# Side-chain edits in a nanobody against an N-acetyltransferase domain

The site on this target, an N-acetyltransferase domain-containing protein from Gammaproteobacteria, posed a problem of mixed chemistry. Its helices placed lysine, arginine and glutamate beside phenylalanine and leucine, with polar loops nearby. A binder had to cover nonpolar surface while accommodating charges of both signs.

Target sequence: MTNKVIIRSAETRDIAAVLPLMHKLAEFEGYRHQFKVTASSLRTIIEQNNDTGIVVADSADAIVGYLAYYYLPFTYDLSPWLVIKELFVCANARNRGVGQALFAQARHLCASKGGHKIKWEVLTQNHNAQRFYQRCGAQLEDEWRIMSLRVPPA

Starting nanobody (VHH, 119 residues): QVKLQESGGGLVQPGESLTLSCAVSVRNFSRAYLGWYRQAPGKQREMVASIGRYGDILYLDSVKGRFTVSRDNTKNTVKLQMNSLKPEDTAIYYCNASEKVDGEIVDYWGQGTQVTVSS

Predicted structure:
């Protein structure tokens, strides 16, 4: 039996399948109480399909993964760098190359706009994900630190 | 070992109510993300309701206000109260539990229970 998974841009019909996956990711990554994404906000992202987008992994029975991305609006070389913000693959789909296919689509999207760089974050303790990314051709950048500052409500 | 056992399905008339229950045996029920999915013939499985470890709830838009999900961490059960049932709610309903195992999110599924709302 051949189970084909299609990698494609999300459509509005996918919102009901994608939003629960985002909630699940937020729950296990510890930011669910800050999670503000709604069906309406996802519809806007999908319909505009501009600086922010979502790619889905579509199995015959379900959406089994997604990749949420955006383009940096300013870069020193003026090319559109793609940032992967979220990458989720259901555990039962991991050994079917779904993660690699989602990543390949991100490379295609970046190149299609004339970009040459994709950036994302990975947990320092997640050695499995880091090995996966390196097999996909990624390099760990360790000369820079990510800094954050909380901005209180006005 | 992981086991999910649904109960409470059946045949009902439009406007009636059913309560689905799922006994969930996972490593740590209190930390699990729990939910109910359904699948009608010829359609993809869709999330109906989910409930996180801290009680945050998500509903499918078409069931919001009619269905209520709850969890009982002392009995290791998740329930779906389905009120004002409609023929379009006819489906096999599946219990789902998710856990974080070795840094990865793993899903477990029950065998399903049939809900039929006659037209």
């Amino acid at each position: 039996m051949t189970n084909k998974v299609i990698i494609r841009s999300a459509e509005t019909r996918d919102i009901a399948a994608v939003l629960p996956l985002m909630h699940k990711l937020a729950e296990f990554e510890g930011y669910r109480h800050q999670f503000k994404v709604t069906a309406s906000s996802l519809r806007t992202i999908i319909e505009q399909n501009n600086d922010t987008g979502i790619v889905v992994a579509d199995s015959a029975d379900a959406i089994v993964g997604y990749l949420a991305y955006y383009y940096l609006p300013f870069t020193y070389d003026l090319s559109p760098w793609l940032v992967i913000k979220e990458l989720f693959v259901c555990a039962n789909a991991r050994n079917r190359g779904v993660g690699q296919a989602l990543f390949a689509q991100a490379r295609h999207l970046c190149a299609s706009k004339g970009g040459h760089k994709i950036k994302w974050e990975v947990l320092t303790q997640n050695h499995n994900a880091q090995r996966f990314y390196q097999r996909c051709g990624a390099q760990l950048e360790d000369e820079w630190r990510i800094m954050s500052l909380r901005v209180p409500p006005a | 070992q992981v086991k999910l056992q649904e109960s409470g399905g059946g045949l009902v008339q439009p406007g009636e109510s059913l309560t689905l229950s799922c006994a969930v045996s996972v490593r740590n029920f209190s930390r699990a993300y729990l939910g109910w999915y359904r699948q009608a013939p010829g359609k993809q499985r869709e999330m109906v309701a989910s409930i996180g470890r801290y009680g945050d709830i998500l509903y499918l838009d078409s069931v919001k206000g009619r269905f209520t999900v709850s969890r009982d961490n002392t009995k290791n059960t998740v329930k779906l109260q389905m009120n004002s049932l409609k023929p379009e709610d006819t489906a096999i309903y599946y219990c789902n539990a998710s856990e974080k195992v070795d840094g990865e999110i793993v899903d477990y599924w029950g065998q399903g229970t049939q809900v039929t709302v006659s037209s």

Residues were numbered sequentially along each chain, not by an antibody scheme. All structures and outcomes here were computed rather than measured, and real binding may differ. Each variant was made from, and compared with, the best design so far, called the baseline.

## CDR2 and CDR3 around target K24 to R32

D56Q/D107N in the binder was predicted to weaken binding greatly. D56 in CDR2 had formed a salt bridge with target R32, despite lying near the like-charged E27, and D107 in CDR3 had formed another with target K24. Q56 still rested against R32 and N107 hydrogen bonded to K24, but both ion pairs were gone, as was a hydrogen bond from framework Q44 to the target S59 backbone. Neutral amides were probably poor substitutes beside these positive residues, although the two edits could not be separated.

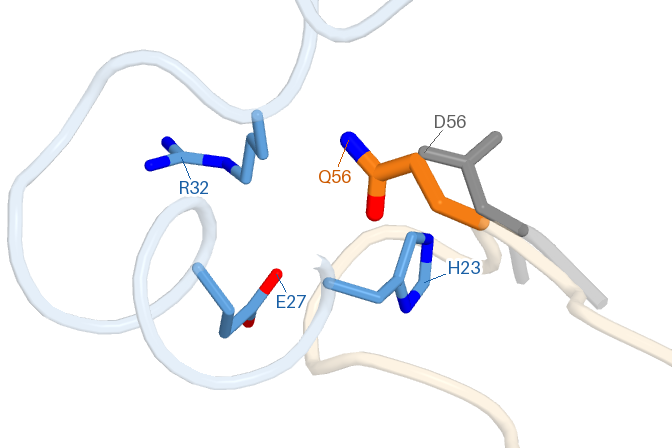
D56Q near target H23, E27 and R32, with the old side chain in gray, the new one in orange and target residues in blue. Throughout, dashed lines are the polar contacts of just the one model drawn; the discussion ignores those that don't recur across predictions.

The N96V/S98A variant was expected to bind about as well as the baseline. In CDR3, N96 had only grazed target K24, and V96 made no steady contact. S98 had hydrogen bonded to K24 and lain against K24 and F28, whereas A98 kept only the F28 contact. The serine hydrogen bond therefore appeared dispensable in this setting. The edits were not carried forward.

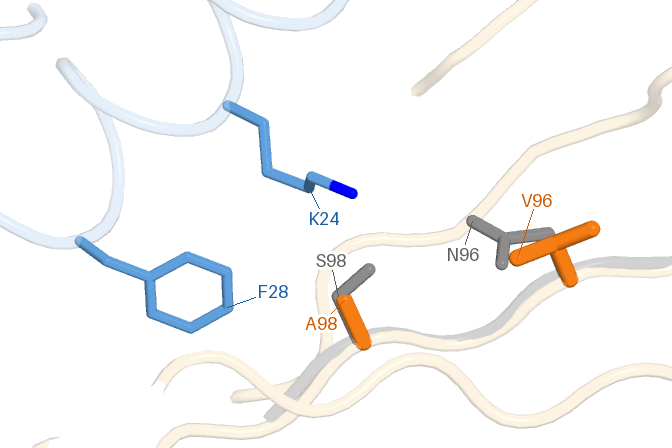
N96V and S98A beside target K24 and F28.

K100Y/D107P was a predicted loss for binding. K100 in CDR3 had formed a salt bridge with target E29 and a hydrogen bond to the F28 backbone, and Y100 retained only the packing against F28. P107 gave up the salt bridge with K24 for a marginal contact with target A91. Removing two charge pairs was a plausible cause, and proline may also have constrained the loop.

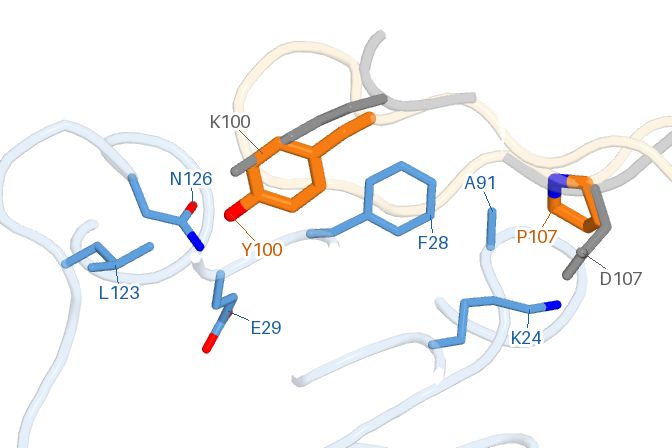
K100Y and D107P with target K24, F28, E29, A91, L123 and N126.

G52V/E99L in the binder weakened modelled binding. G52 in CDR2 had scarcely reached target E27, while V52 pressed against E27 and R32. The neighbouring binder residue, R53, lost its backbone hydrogen bond to E27, suggesting that the branched side chain displaced the loop. Position 99 in CDR3 only brushed target F28, whether as glutamate or leucine.

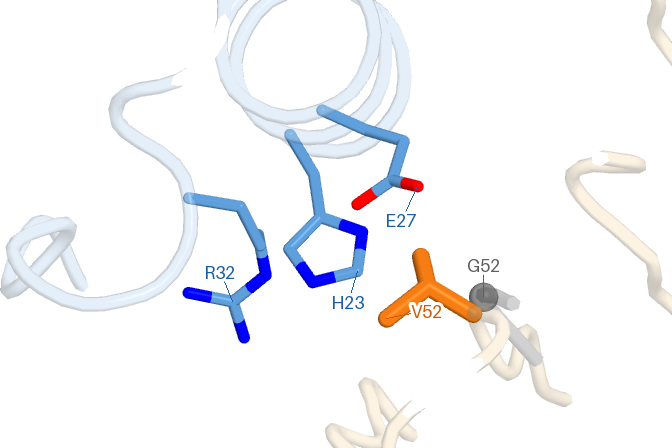
G52V beside target H23, E27 and R32.

For the Y33W/D107I variant, the prediction was much poorer binding. Y33 in CDR1 had lain against target H23, K24, E27 and F28, and D107 had paired with K24. The variant could not be placed reliably on the target, so its contacts were unknown. The larger indole may have crowded the helix, and isoleucine could not replace the lost charge.

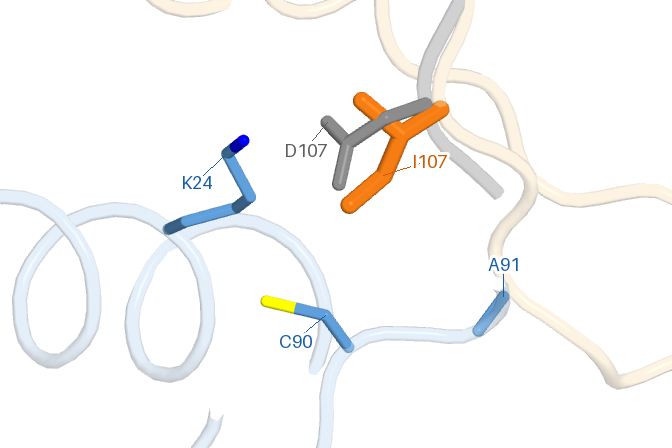
D107I near target K24, C90 and A91, with the variant laid onto the earlier design's pose.

## CDR3 and the loop at target L123 to N126

G103Y was a predicted gain for binding. G103 in CDR3 had made no steady contact, whereas Y103 lay against target L123, Q125 and N126. A tyrosine ring can cover both a leucine and the flat amide groups of glutamine and asparagine, and this added surface probably explained the gain. As the only edit, it could be credited directly, and the variant became the baseline.

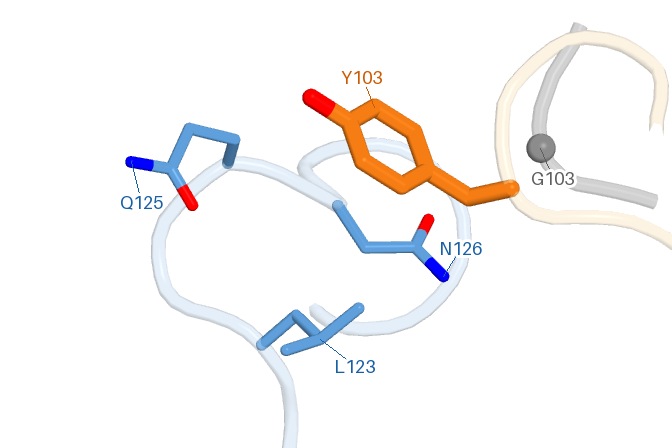
G103Y with target L123, Q125 and N126.

## The three CDRs along the helix at target H23 to F28

Y54D/S98Y in the binder was predicted to weaken binding sharply. Y54 in CDR2 had rested on target R32, and S98 had sat against K24 and F28. No dependable binding geometry emerged for the variant. Tyrosine may have been too large for a position that had accepted serine and alanine, and D54 may have added unwelcome negative charge near target E27.

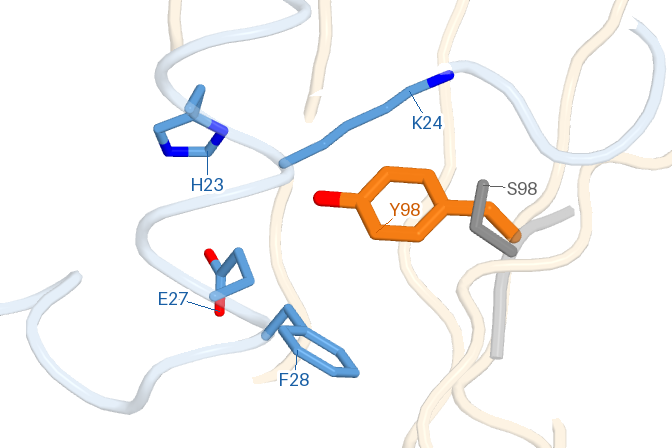
S98Y with target H23, K24, E27 and F28.

The Y33R/E104P variant was expected to bind far less well. In this baseline, Y33 had contacted target K24, E27 and F28, and E104 in CDR3 had formed a salt bridge with target R94. The variant's position on the target was uncertain. Arginine would have replaced a flat ring with a positive charge near K24, while proline removed the partner for R94, and either could have contributed.

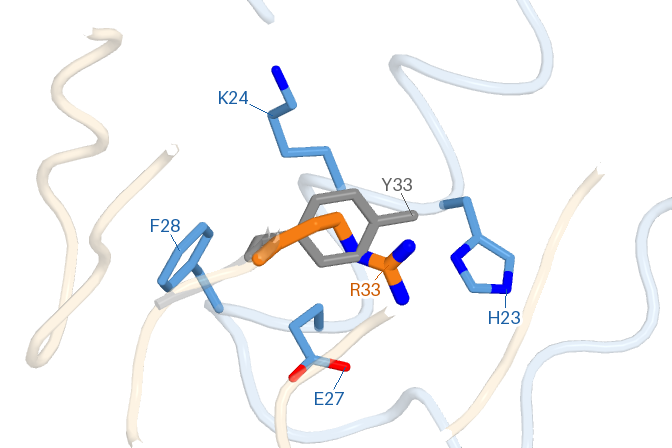
Y33R near target H23, K24, E27 and F28, with the variant laid onto the earlier design's pose.

R53M/Y54G was predicted to be binding-neutral. In CDR2, M53 kept the backbone hydrogen bond that R53 had made to target E27 and added packing against E27 and F28. G54 lost the tyrosine's contact with R32 and only skimmed E27. A gain at one position may have offset a loss at the other, and the baseline was retained.

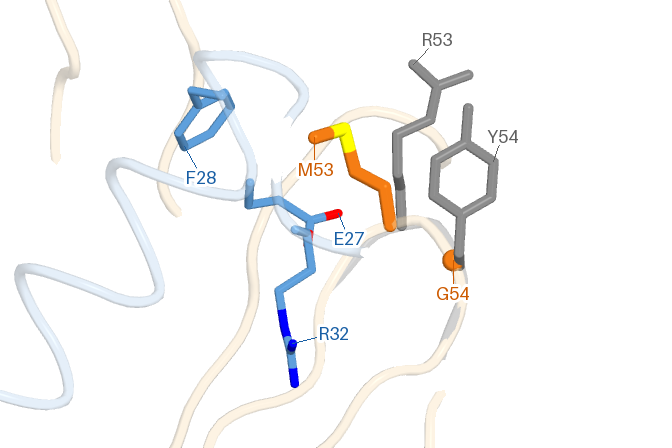
R53M and Y54G with target E27, F28 and R32.

S98D/E104D in the binder strengthened predicted binding. D98 stayed against target K24 and F28 and replaced the serine's hydrogen bond with a salt bridge to K24. D104, though shorter than glutamate, preserved the salt bridge with R94.

Nearby contacts also rearranged. Binder D107 left K24 and hydrogen bonded to the target A91 backbone, V106 settled against A91, and framework Y37 gained a hydrogen bond to K24. Giving the lysine a new partner may have allowed CDR3 to fit more closely, although neither edit was tested alone. Both were carried forward.

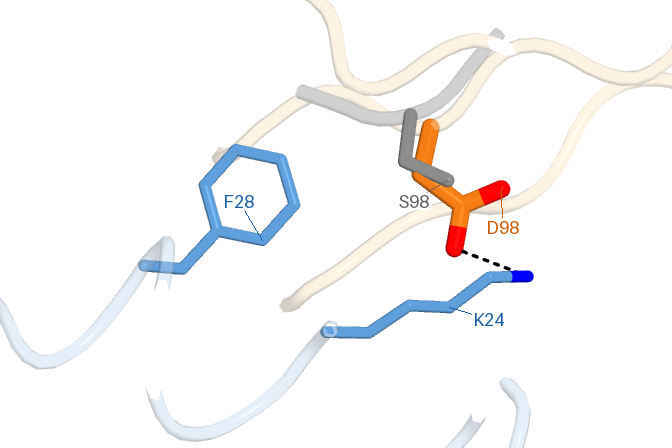
S98D beside target K24 and F28.

With the R53F/L58H variant, the expectation was tighter binding. F53 kept the backbone hydrogen bond to target E27 and added contact with E27 and F28, where an aromatic ring plausibly suited the nonpolar surface. H58, also in CDR2, remained against target H23 but lost the leucine's contact with P20.

Binder Y54 gained a backbone hydrogen bond to E27, the K100 salt bridge with E29 reappeared, and D56 no longer lay snugly against R32. Because M53 had made similar contacts without a net gain when paired with Y54G, the credit could not go to position 53 alone. This variant became the baseline.

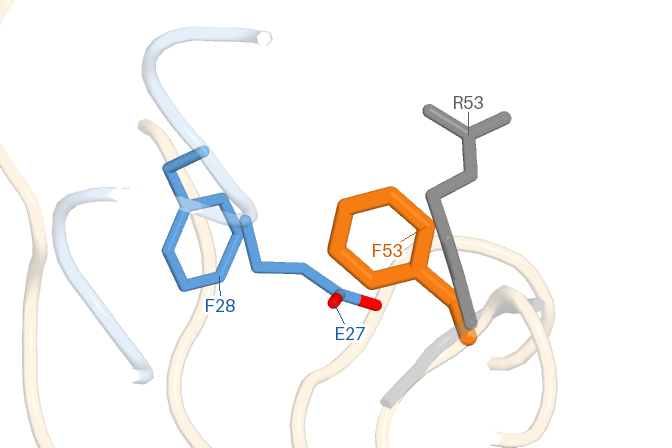
R53F with target E27 and F28.

## CDR1 and CDR3 on either side of target F28

Y33F/I105S was a large predicted loss for binding. F33 preserved the tyrosine's contacts with target H23, K24, E27 and F28. I105 in CDR3 had nestled against target L25, F28 and F88, and of these S105 reached only F28, although it kept a backbone hydrogen bond to R94 and added another hydrogen bond there.

Binder D56 regained packing with R32, but the Y37–K24, K100–E29 and V106–A91 binder–target contacts disappeared. Stripping nonpolar bulk from the hydrophobic patch was the likelier cause, though a role for the Y33 hydroxyl was not excluded.

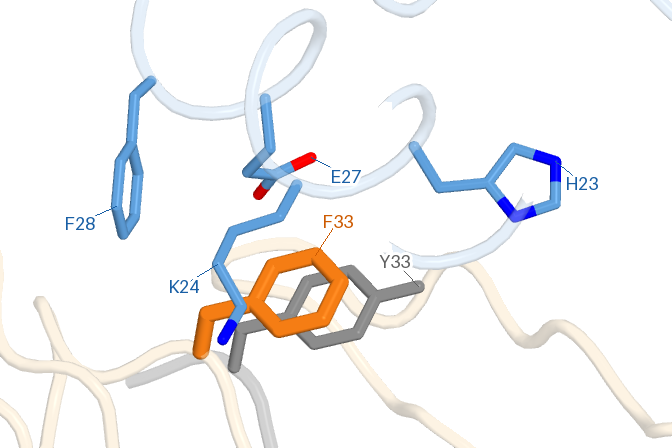
Y33F with target H23, K24, E27 and F28.

I105W in the binder greatly weakened predicted binding. The contacts of isoleucine with target L25, F28, F88 and R94 gave way to a complex that could not be modelled with confidence. Tryptophan was probably too large for the space. Together with the serine variant, this single edit suggested that the patch required both hydrophobicity and the appropriate size.

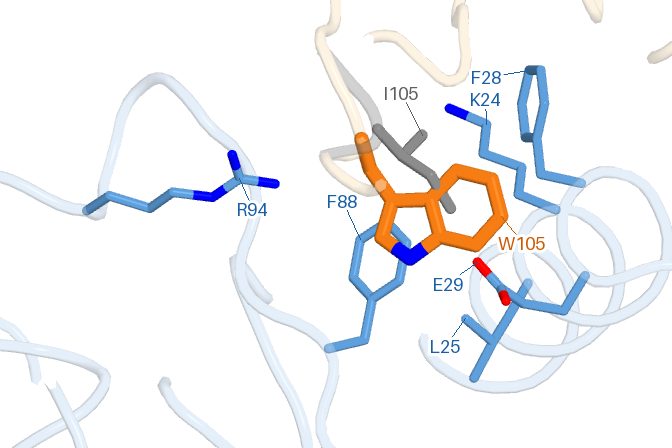
I105W among target K24, L25, F28, E29, F88 and R94, with the variant laid onto the earlier design's pose.

The Y33G/E99G variant was expected to bind much more weakly. Glycine removed the ring that had spanned target H23, K24, E27 and F28, and no reliable placement was found. Since E99 had made only glancing contact with F28, loss of the ring was the more obvious explanation, though two glycines may also have loosened the loops.

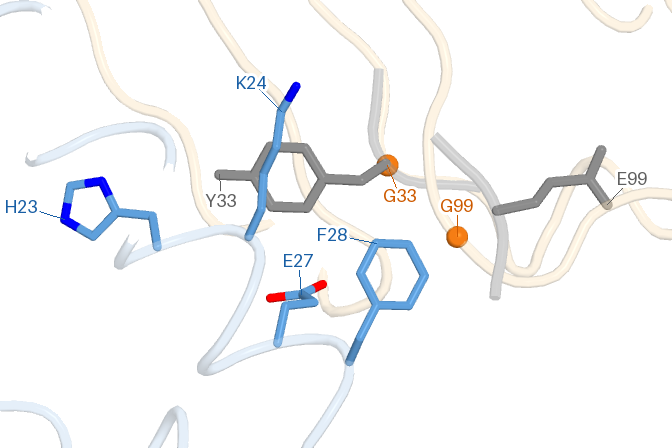
Y33G and E99G near target H23, K24, E27 and F28, with the variant laid onto the earlier design's pose.

## Contacts around target E27, R32 and R94

D56N/D104Y was a loss for modelled binding. N56 relieved the like-charge contact with target E27 and hydrogen bonded to it, but surrendered the salt bridge with R32. Y104 lost the salt bridge with R94 and only brushed target N128. Binder Y103 gained a hydrogen bond to the target Q125 backbone, yet the new bonds apparently did not compensate for the two ion pairs.

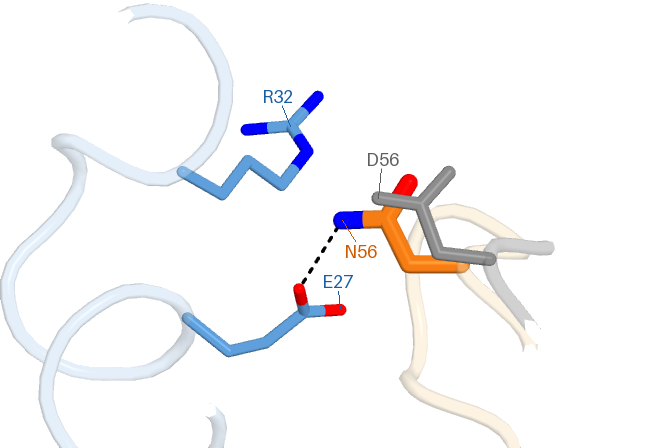
D56N with target E27 and R32.

Y33L/Y54V in the binder was predicted to weaken binding severely. L33 retained contact with target K24 and F28 but no longer reached H23 or E27. V54 lost both the packing against R32 and the backbone hydrogen bond to E27, which it now only grazed. Hydrogen bonds from binder N96 to K24 and from D107 to target N92 also vanished, although D56 regained packing with R32. The smaller aliphatic side chains probably covered the helix too poorly.

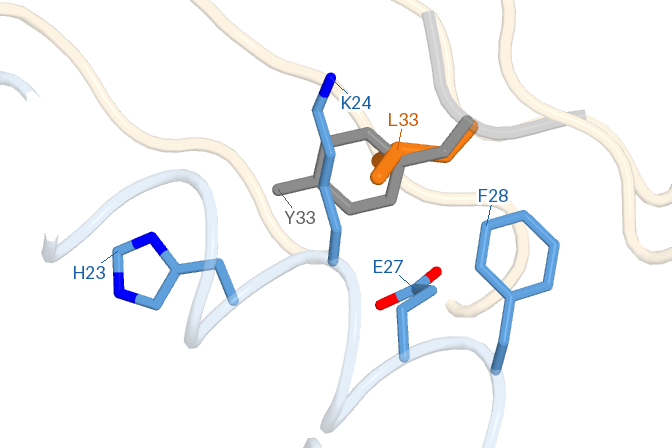
Y33L with target H23, K24, E27 and F28.

## The complete interface

The best design was the R53F/L58H variant, which also carried S98D, G103Y and E104D. It was predicted to bind far better than the starting nanobody, with a confidently modelled interface.

Final sequence: QVKLQESGGGLVQPGESLTLSCAVSVRNFSRAYLGWYRQAPGKQREMVASIGFYGDIHYLDSVKGRFTVSRDNTKNTVKLQMNSLKPEDTAIYYCNADEKVDYDIVDYWGQGTQVTVSS

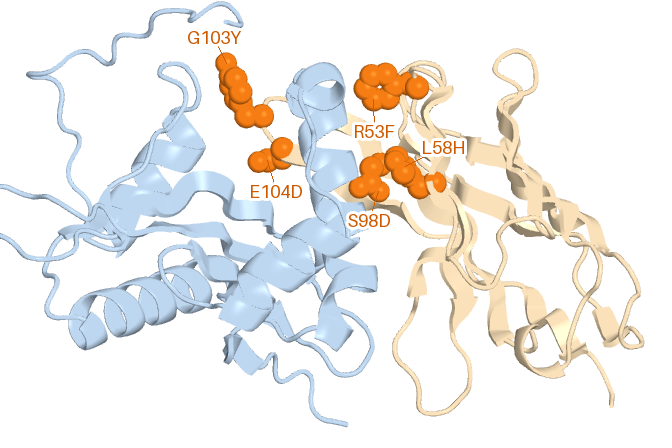
The whole final complex, with the target in pale blue, the binder in pale orange and the side chains that differ from the start as orange spheres.

The predictions favored nonpolar contact around target F28. Binder Y33 spanned H23, K24, E27 and F28, F53 lay against E27 and F28, and the medium-sized I105 fitted against L25, F28 and F88. Every variant that replaced Y33 fared far worse, although each carried a second edit. Tyrosine at position 103 extended the interface to target L123, Q125 and N126 and was the only gain traced to a single edit.

Around these contacts, the predictions favored matched charges: binder D98 for target K24, D104 for R94, D56 for R32 and K100 for E29. The CDR2 backbone hydrogen bonded to E27, D107 to A91 and N92, and framework Q39, Q44 and R45 engaged target D58 to A62, though these framework positions were never varied.

The predictions argued most directly against tryptophan at position 105. On the evidence of paired edits, they also disfavored a small polar residue there, added bulk at positions 52 and 98, and trading salt bridges for neutral side chains.